Tuning a helical minibinder against a Thermus protein

The starting design is a 70-residue minibinder that lays two helices against a carboxypeptidase regulatory-like domain-containing protein from Thermus.

Target sequence, possibly a single domain of the protein: MKKLLALALGVALGLAQAPSPEALKGLGPEETLALAKRWREEGQRVVSYVTPEAFFFEFPDGRKAQVALKDRFLLAVAPYVNRTHPCQVHYFSSCTGELQGEVLEVRVLEGEKEVIKTQVKTGKDGFFELWLPRNRRYTLEVRRGDLLATGPITTFRNSPTCLTTFRLRAP

Starting binder: MRELTPEEKIDFFYMIKGYKEIYQMMKDAGLLNDPDYQEMLDFYRDYMKENKPSFKFYFPEFDIDKILAL

Predicted structure:
């Protein structure tokens, strides 16, 4: 029993592996996102960020890695009420939003057409993420109870991957 | 000029590199007069203006004065 518990804990502690380029090998974009967020939550000393084209990683030993996004765009959003910080490039390793662990209602519209309607929960980092088609313009709506934030979003090669401009306020 | 962290340097680089192109895309789409787009562009423009000495020092290859004048 103690050996089985230690083995199960060892398998679970495989999640606590030191960050390395090898840990990224063979990962798709969604798995890469999950790993970047996990390393942040573990307090690992890895710099990780996403541009419209790829994830980028810089490890403590000086090695670097990247994972291409290819046909998708990852948008990280930190809605706020009181305070925010400007960002263009989303850093999983350091970006922090005001509203952590909050349940939000999210709509994404293309013109008048609702292309996404979902409920999200911001991470411990204060962000939620959306996977979007590339080269599009949308309206993003974020709701928390009676508070609403709305604004344009784009998924072009020069678009921000980090949006901290969405202020929740009474309509 | 304030000293930037390594992460701020990357963020500032992509911000100044991309701003003119984002501005031009919004202009071409007829969105520069949209209040939501104006608010968003003003947020980034005001931030770059507030940090202009750092942009000039770290990224002299861009003309921050011309970018802010857009």
């Amino acid at each position: 029993m103690k050996k089985l518990l230690a083995l199960a804990l060892g398998v679970a502690l495989g999640l606590a592996q030191a960050p390395s380029p090898e840990a990224l090998k063979g990962l798709g974009p969604e798995e890469t996102l999950a790993l970047a967020k996990r390393w942040r939550e573990e307090g690992q000393r890895v710099v990780s960020y996403v541009t419209p084209e790829a994830f980028f990683f810089e490890f403590p030993d000086g090695r670097k890695a990247q994972v291409a996004l290819k046909d998708r765009f990852l948008l990280a959003v930190a809605p706020y009420v009181n305070r925010t910080h400007p960002c263009q490039v989303h850093y999983f390793s350091s970006c922090t939003g005001e509203l952590q662990g909050e349940v939000l209602e999210v709509r994404v519209l293309e013109g008048e057409k609702e292309v996404i309607k979902t409920q999200v929960k911001t991470g411990k980092d204060g962000f939620f993420e959306l996977w979007l088609p590339r080269n599009r313009r949308y309206t993003l709506e974020v709701r928390r109870g009676d508070l609403l934030a709305t604004g344009p979003i784009t998924t072009f090669r020069n678009s921000p991957t980090c949006l901290t401009t969405f202020r929740l306020r009474a309509p | 000029m304030r000293e930037l962290t390594p992460e701020e340097k990357i963020d500032f680089f992509y911000m100044i590199k991309g701003y003119k192109e984002i501005y031009q895309m919004m202009k071409d789409a007829g969105l520069l007069n949209d209040p939501d787009y104006q608010e968003m562009l003003d947020f980034y423009r005001d931030y770059m203006k507030e940090n202009k000495p750092s942009f000039k020092f770290y990224f002299p290859e861009f003309d921050i004065d011309k970018i802010l004048a857009l």

Every structure and binding effect described here is a computational prediction, with no experimental measurement behind it.

On binder helix 1, Glu7 rests against target Tyr91 and hydrogen bonds to Ser94, Ile10 meets target Tyr49, and Asp11 hydrogen bonds to the target backbone at Gln88 and Val89. Further along, binder Glu21 and Met25 reach a second target loop, at Asn158 and Phe156. On helix 2, Phe43, Tyr44 and Tyr47 gather around target Pro86 and Cys87, while Glu39 forms a salt bridge with target Arg169. Each candidate applies its swaps to the current lead, the best binder so far, and is compared with it.

1. With G18W/Y37F, the modelled complex seems more tightly bound, and both swaps are kept. Gly18 on helix 1 has no side chain and only grazes target Asn158, whereas tryptophan spreads across target Gln88, Asn158, Ser159 and Pro160, bridging two loops. On helix 2, position 37 sheds its hydroxyl and stays against target Pro152, and neighbouring Asp36 picks up target Thr150 and Gly151. The new indole packing is a plausible reason for the gain, but this candidate cannot separate the two swaps.

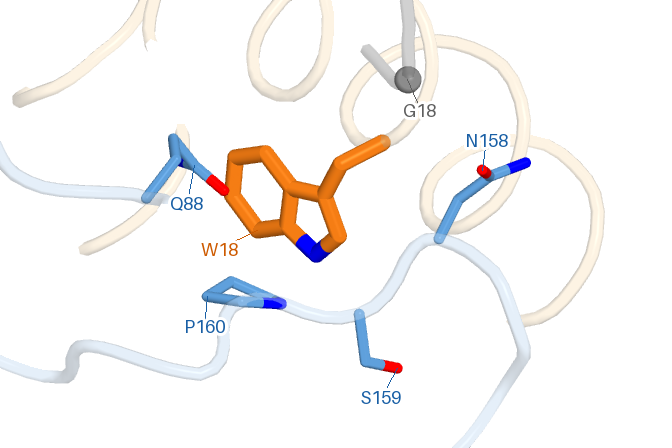
G18W with the old residue in gray, the new side chain in orange, and target Gln88, Asn158, Ser159 and Pro160 in blue. In every panel, a dashed line is a polar contact in that particular model; only those that persist from model to model count as bonds in the text.

2. Looking at E7T/M15N, the predicted binding verdict is strongly unfavorable, so the current lead stands. Both helix 1 side chains get shorter. Threonine may not reach target Tyr91 and Ser94 as Glu7 does, and asparagine offers less nonpolar surface than Met15 for target Gln88. The candidate cannot be placed reliably on the target, so both explanations are guesses.

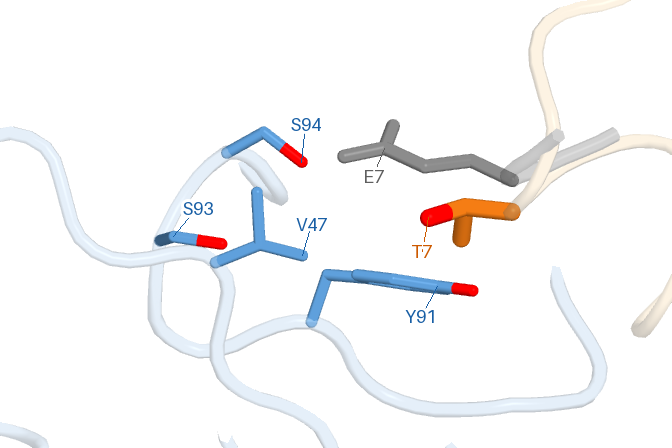
E7T laid onto the earlier design's pose, with target Val47, Tyr91, Ser93 and Ser94.

3. The E7R/F43Q candidate is computed to be highly detrimental and is dropped. It reverses the charge beside target Tyr91 and Ser94, and puts a polar amide in place of the helix 2 ring that covers target Thr84, Pro86 and Thr165. Either change could be costly, and no trustworthy bound arrangement emerges to help divide the blame.

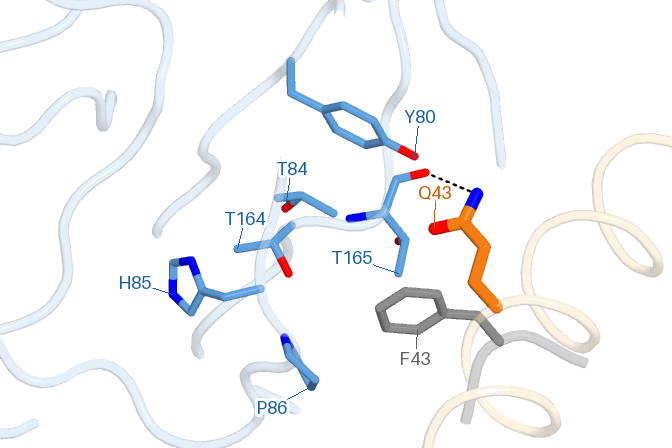
F43Q among target residues including Thr84, His85, Pro86 and Thr165.

4. If L31M is applied, binding is predicted to go up, and this becomes the current lead. Position 31 lies in a binder loop, where leucine and methionine alike only brush target Arg137. The new contact appears elsewhere, between binder Met26 and target Pro152. A flexible, unbranched side chain may let the end of helix 1 settle differently, but the contacts at position 31 do not explain the gain.

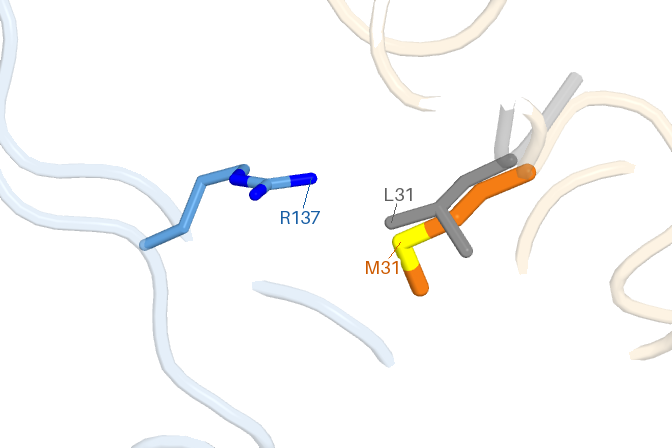
L31M beside target Arg137.

5. With K17L, the modelled complex seems about as tightly bound as before, and Lys17 stays. Leucine turns a glancing contact between helix 1 and target Asn158 into real packing. Binder Glu21 gains a salt bridge to target Arg157 but stops packing against Asn158, and binder Trp18 loses target Gln88. The gains and losses may simply cancel.

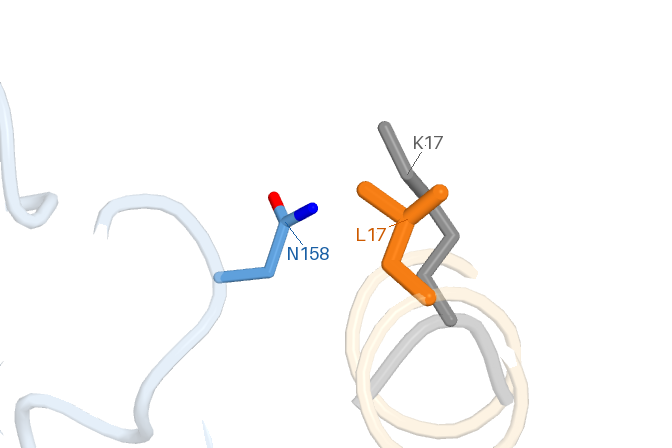
K17L beside target Asn158.

6. For A29R, the predicted verdict is strongly unfavorable, and the swap is discarded. Like alanine, arginine at this end of helix 1 hardly meets target Arg137, though it does bring a positive charge near another. Elsewhere, binder Trp18, Glu21 and Met25 lose their packing on target Gln88, Asn158 and Phe156, respectively. A disturbed helix 1 may outweigh the gains, which include a salt bridge from binder Asp36 to target Arg169.

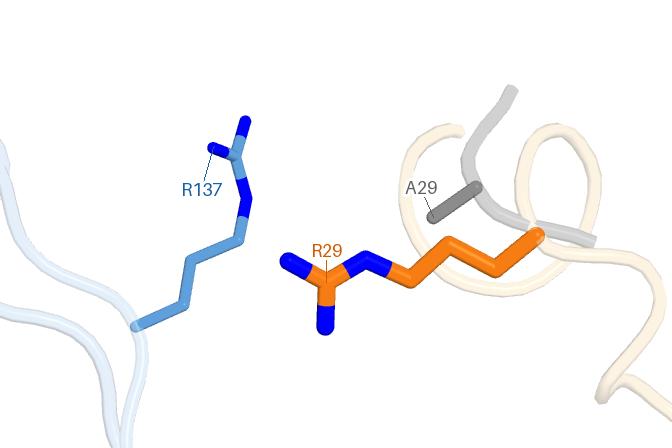
A29R beside target Arg137.

7. The E7L candidate comes out as detrimental to predicted binding, so Glu7 remains. Leucine keeps the contact with target Tyr91, adds a backbone hydrogen bond to it and reaches target Val47. Its side chain cannot hydrogen bond, however, and the link to target Ser94 disappears, as does binder Glu21's packing on target Asn158. That suggests the polar link is worth more here than extra hydrophobic contact.

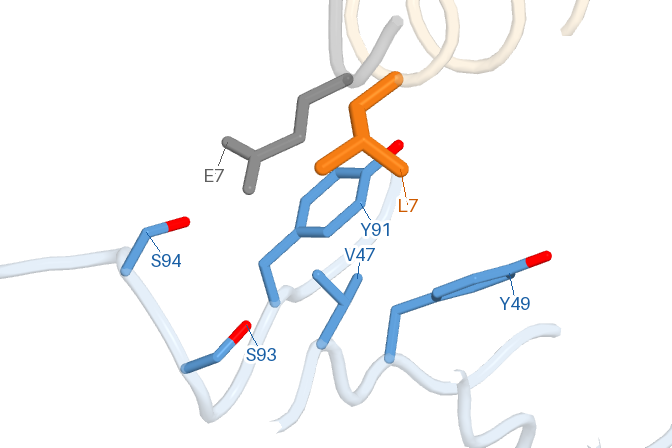
E7L with target Val47, Tyr49, Tyr91, Ser93 and Ser94.

8. If Y44H is applied, binding is expected to drop sharply, and the current lead is unchanged. Tyr44 on helix 2 lies against target Pro86, Gln88 and Thr165 and hydrogen bonds to the backbone of Cys87. Histidine trades all of that for a hydrogen bond to target Gln88, which also loses its contact with binder Trp18. The smaller ring probably lacks the reach to do tyrosine's job.

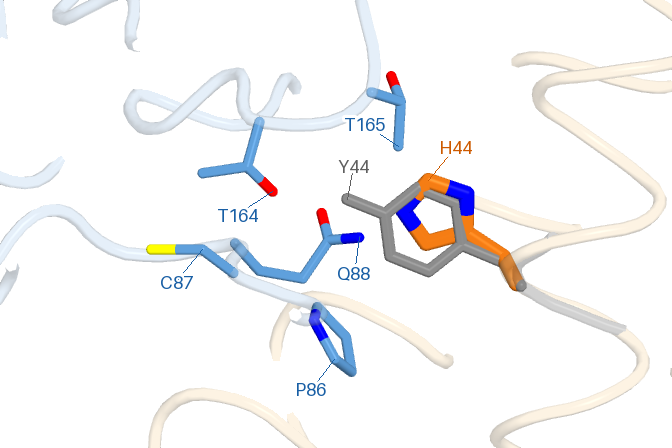
Y44H with target Pro86, Cys87, Gln88, Thr164 and Thr165.

9. With M40Y/Y47I, the complex is predicted to be far more loosely bound, and neither helix 2 swap is kept. In the current lead, Met40 only skims target Thr165, and Tyr47 leans on target Pro86. A rigid ring at 40 might crowd the interface, while isoleucine at 47 gives up an aromatic–proline pairing that is often favorable. The bound position is too uncertain to check either idea.

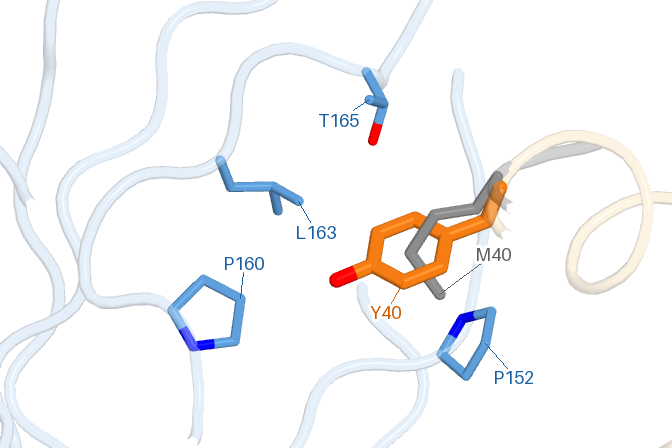
M40Y overlaid on the earlier design's pose, with target Pro152, Pro160, Leu163 and Thr165.

10. Looking at I10W, the computed verdict is strongly unfavorable, so it is set aside. Ile10 on helix 1 fits against target Tyr49 and Val89, whereas tryptophan loses both and scarcely reaches Tyr91. Binder Tyr44 also loses target Pro86 and its hydrogen bond to the Cys87 backbone. The broad, rigid indole appears to fit poorly enough to unsettle the other helix too.

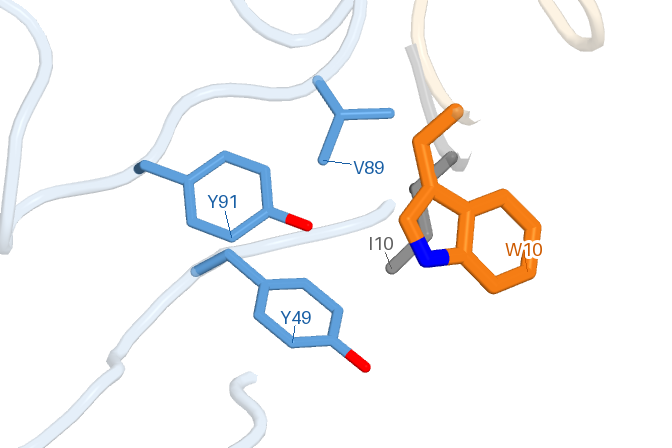
I10W with target Tyr49, Val89 and Tyr91.

11. The I10R candidate is predicted to be beneficial and takes over as the current lead. Arginine preserves the packing on target Tyr49 and Val89 and adds hydrogen bonds to Tyr49 and Tyr91. Binder Met40 gains target Pro152, although Tyr44 gives up packing on target Pro86 and Gln88. Since arginine is also large, shape probably matters more than size here: a slender, flexible stem can pack where tryptophan cannot, while its polar tip engages the tyrosines.

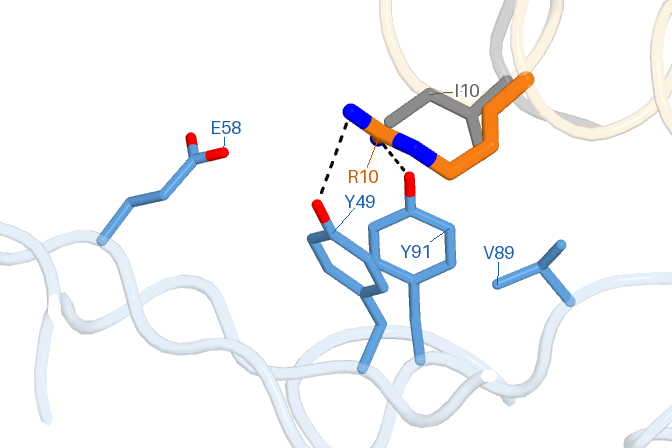
I10R with target Tyr49, Glu58, Val89 and Tyr91.

12. If E21Y is applied, predicted binding goes down steeply, so Glu21 stays. This helix 1 glutamate both packs against target Asn158 and hydrogen bonds to it. A bulky, neutral ring may be unable to reproduce that fit, but with no dependable model of the bound candidate, the cause remains open.

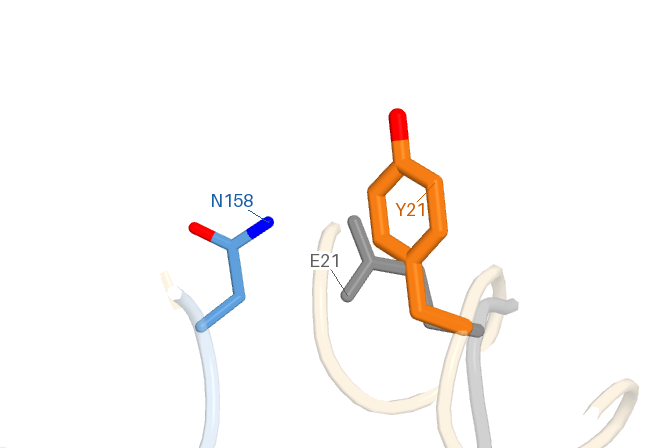
E21Y superimposed on the earlier design's pose, beside target Asn158.

13. With W18G, the modelled complex seems more loosely bound, and Trp18 is retained. Going back to glycine removes the packing on target Asn158, Ser159 and Pro160, leaving only faint contact with Gln88 and Asn158. New links from binder Arg10 to target Glu58 and from binder Tyr14 to target Gln88 apparently do not compensate. Because Phe37 is still present, this isolates a contribution from the tryptophan, at least in this background.

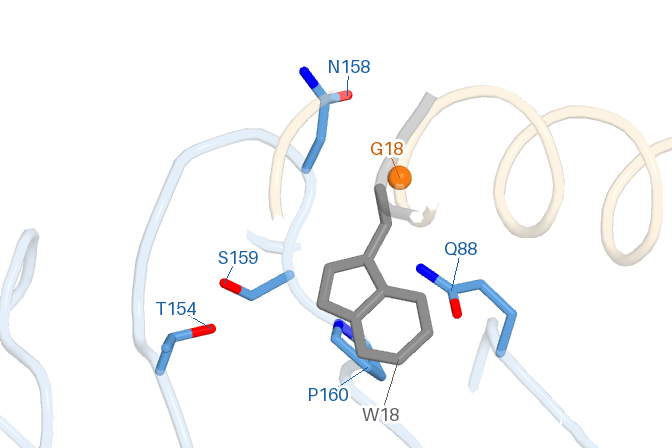
W18G with target Gln88, Thr154, Asn158, Ser159 and Pro160.

14. For E7Q, the predicted binding verdict is favorable, and the swap joins the current lead. Glutamine has glutamate's reach and keeps both the packing on target Tyr91 and the hydrogen bond to Serse94 that leucine lacks. Elsewhere, binder Met40 loses target Pro152, so the contacts alone do not account for the improvement. One possibility is that a neutral amide costs less to pull out of water than a carboxylate.

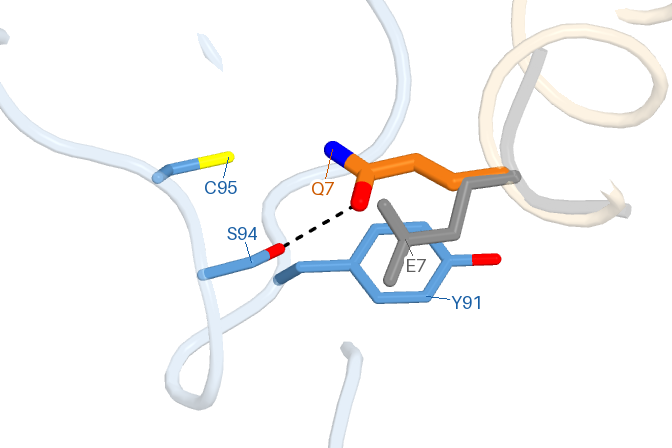
E7Q with target Tyr91, Ser94 and Cys95.

15. The A29M candidate is computed to be detrimental, leaving Ala29 in place. Methionine does pack against target Arg137, but binder Met26 loses target Pro152, and binder Tyr44 loses its hydrogen bond to the target's Cys87 backbone. Both longer side chains tried at 29 cost contacts elsewhere, so bulk looks like a liability, with arginine's charge perhaps adding to it.

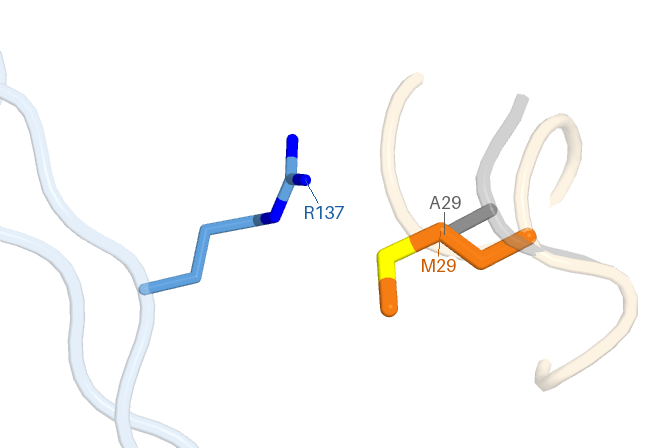
A29M beside target Arg137.

16. If W18Y is applied, binding is expected to fall a long way, and the current lead holds. Tyrosine covers target Asn158, Ser159 and Pro160 but misses Gln88, which tryptophan reaches, and binder Asp36 loses a hydrogen bond to target Thr150. The indole may span the two loops better. Even so, the contacts do not explain why this setback is larger than the one for glycine, which is compared with a slightly different lead.

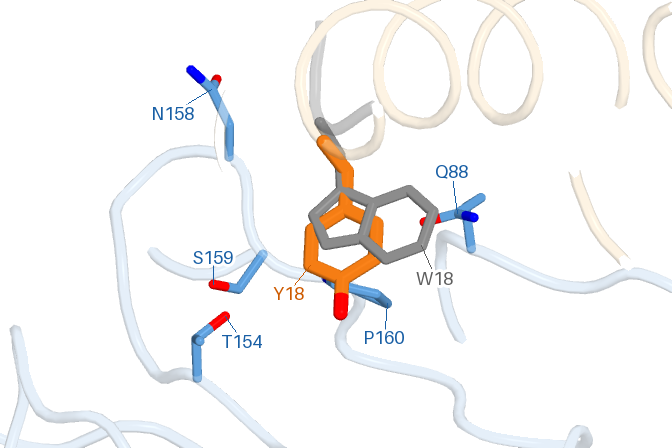
W18Y with target Gln88, Thr154, Asn158, Ser159 and Pro160.

The best design overall is candidate 14, which carries E7Q/I10R/G18W/L31M/Y37F. It is predicted to bind far better than the start, with a confidently modelled interface.

Final binder: MRELTPQEKRDFFYMIKWYKEIYQMMKDAGMLNDPDFQEMLDFYRDYMKENKPSFKFYFPEFDIDKILAL

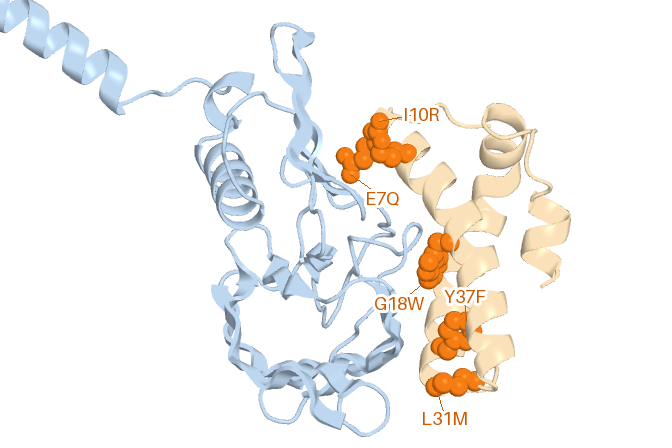
The whole final complex, with the target in pale blue, the binder in pale orange and the side chains that differ from the start as orange spheres.

On binder helix 1, the predictions favor a neutral hydrogen-bonding side chain at 7 that reaches target Ser94, a flexible arginine at 10 for target Tyr49 and Tyr91, and tryptophan at 18 between target Gln88 and the Asn158 loop. They also favor keeping glutamate at 21 and a small residue at 29, with methionine at 31 in the following loop. Binder Asp11, Tyr14, Met25 and Glu39 contact the target in both the starting and final designs, but their importance is untested.

On helix 2, the predictions favor Tyr44, with its hydrogen bond to the target's Cys87 backbone. Keeping binder Phe43 and Tyr47 around target Pro86, Phe37 on target Pro152, and helix 1's Met15 on target Gln88 looks sensible, though the evidence comes only from paired swaps. The choices to avoid are leucine at 7, tryptophan at 10, glycine or tyrosine at 18, tyrosine at 21, long side chains at 29 and histidine at 44.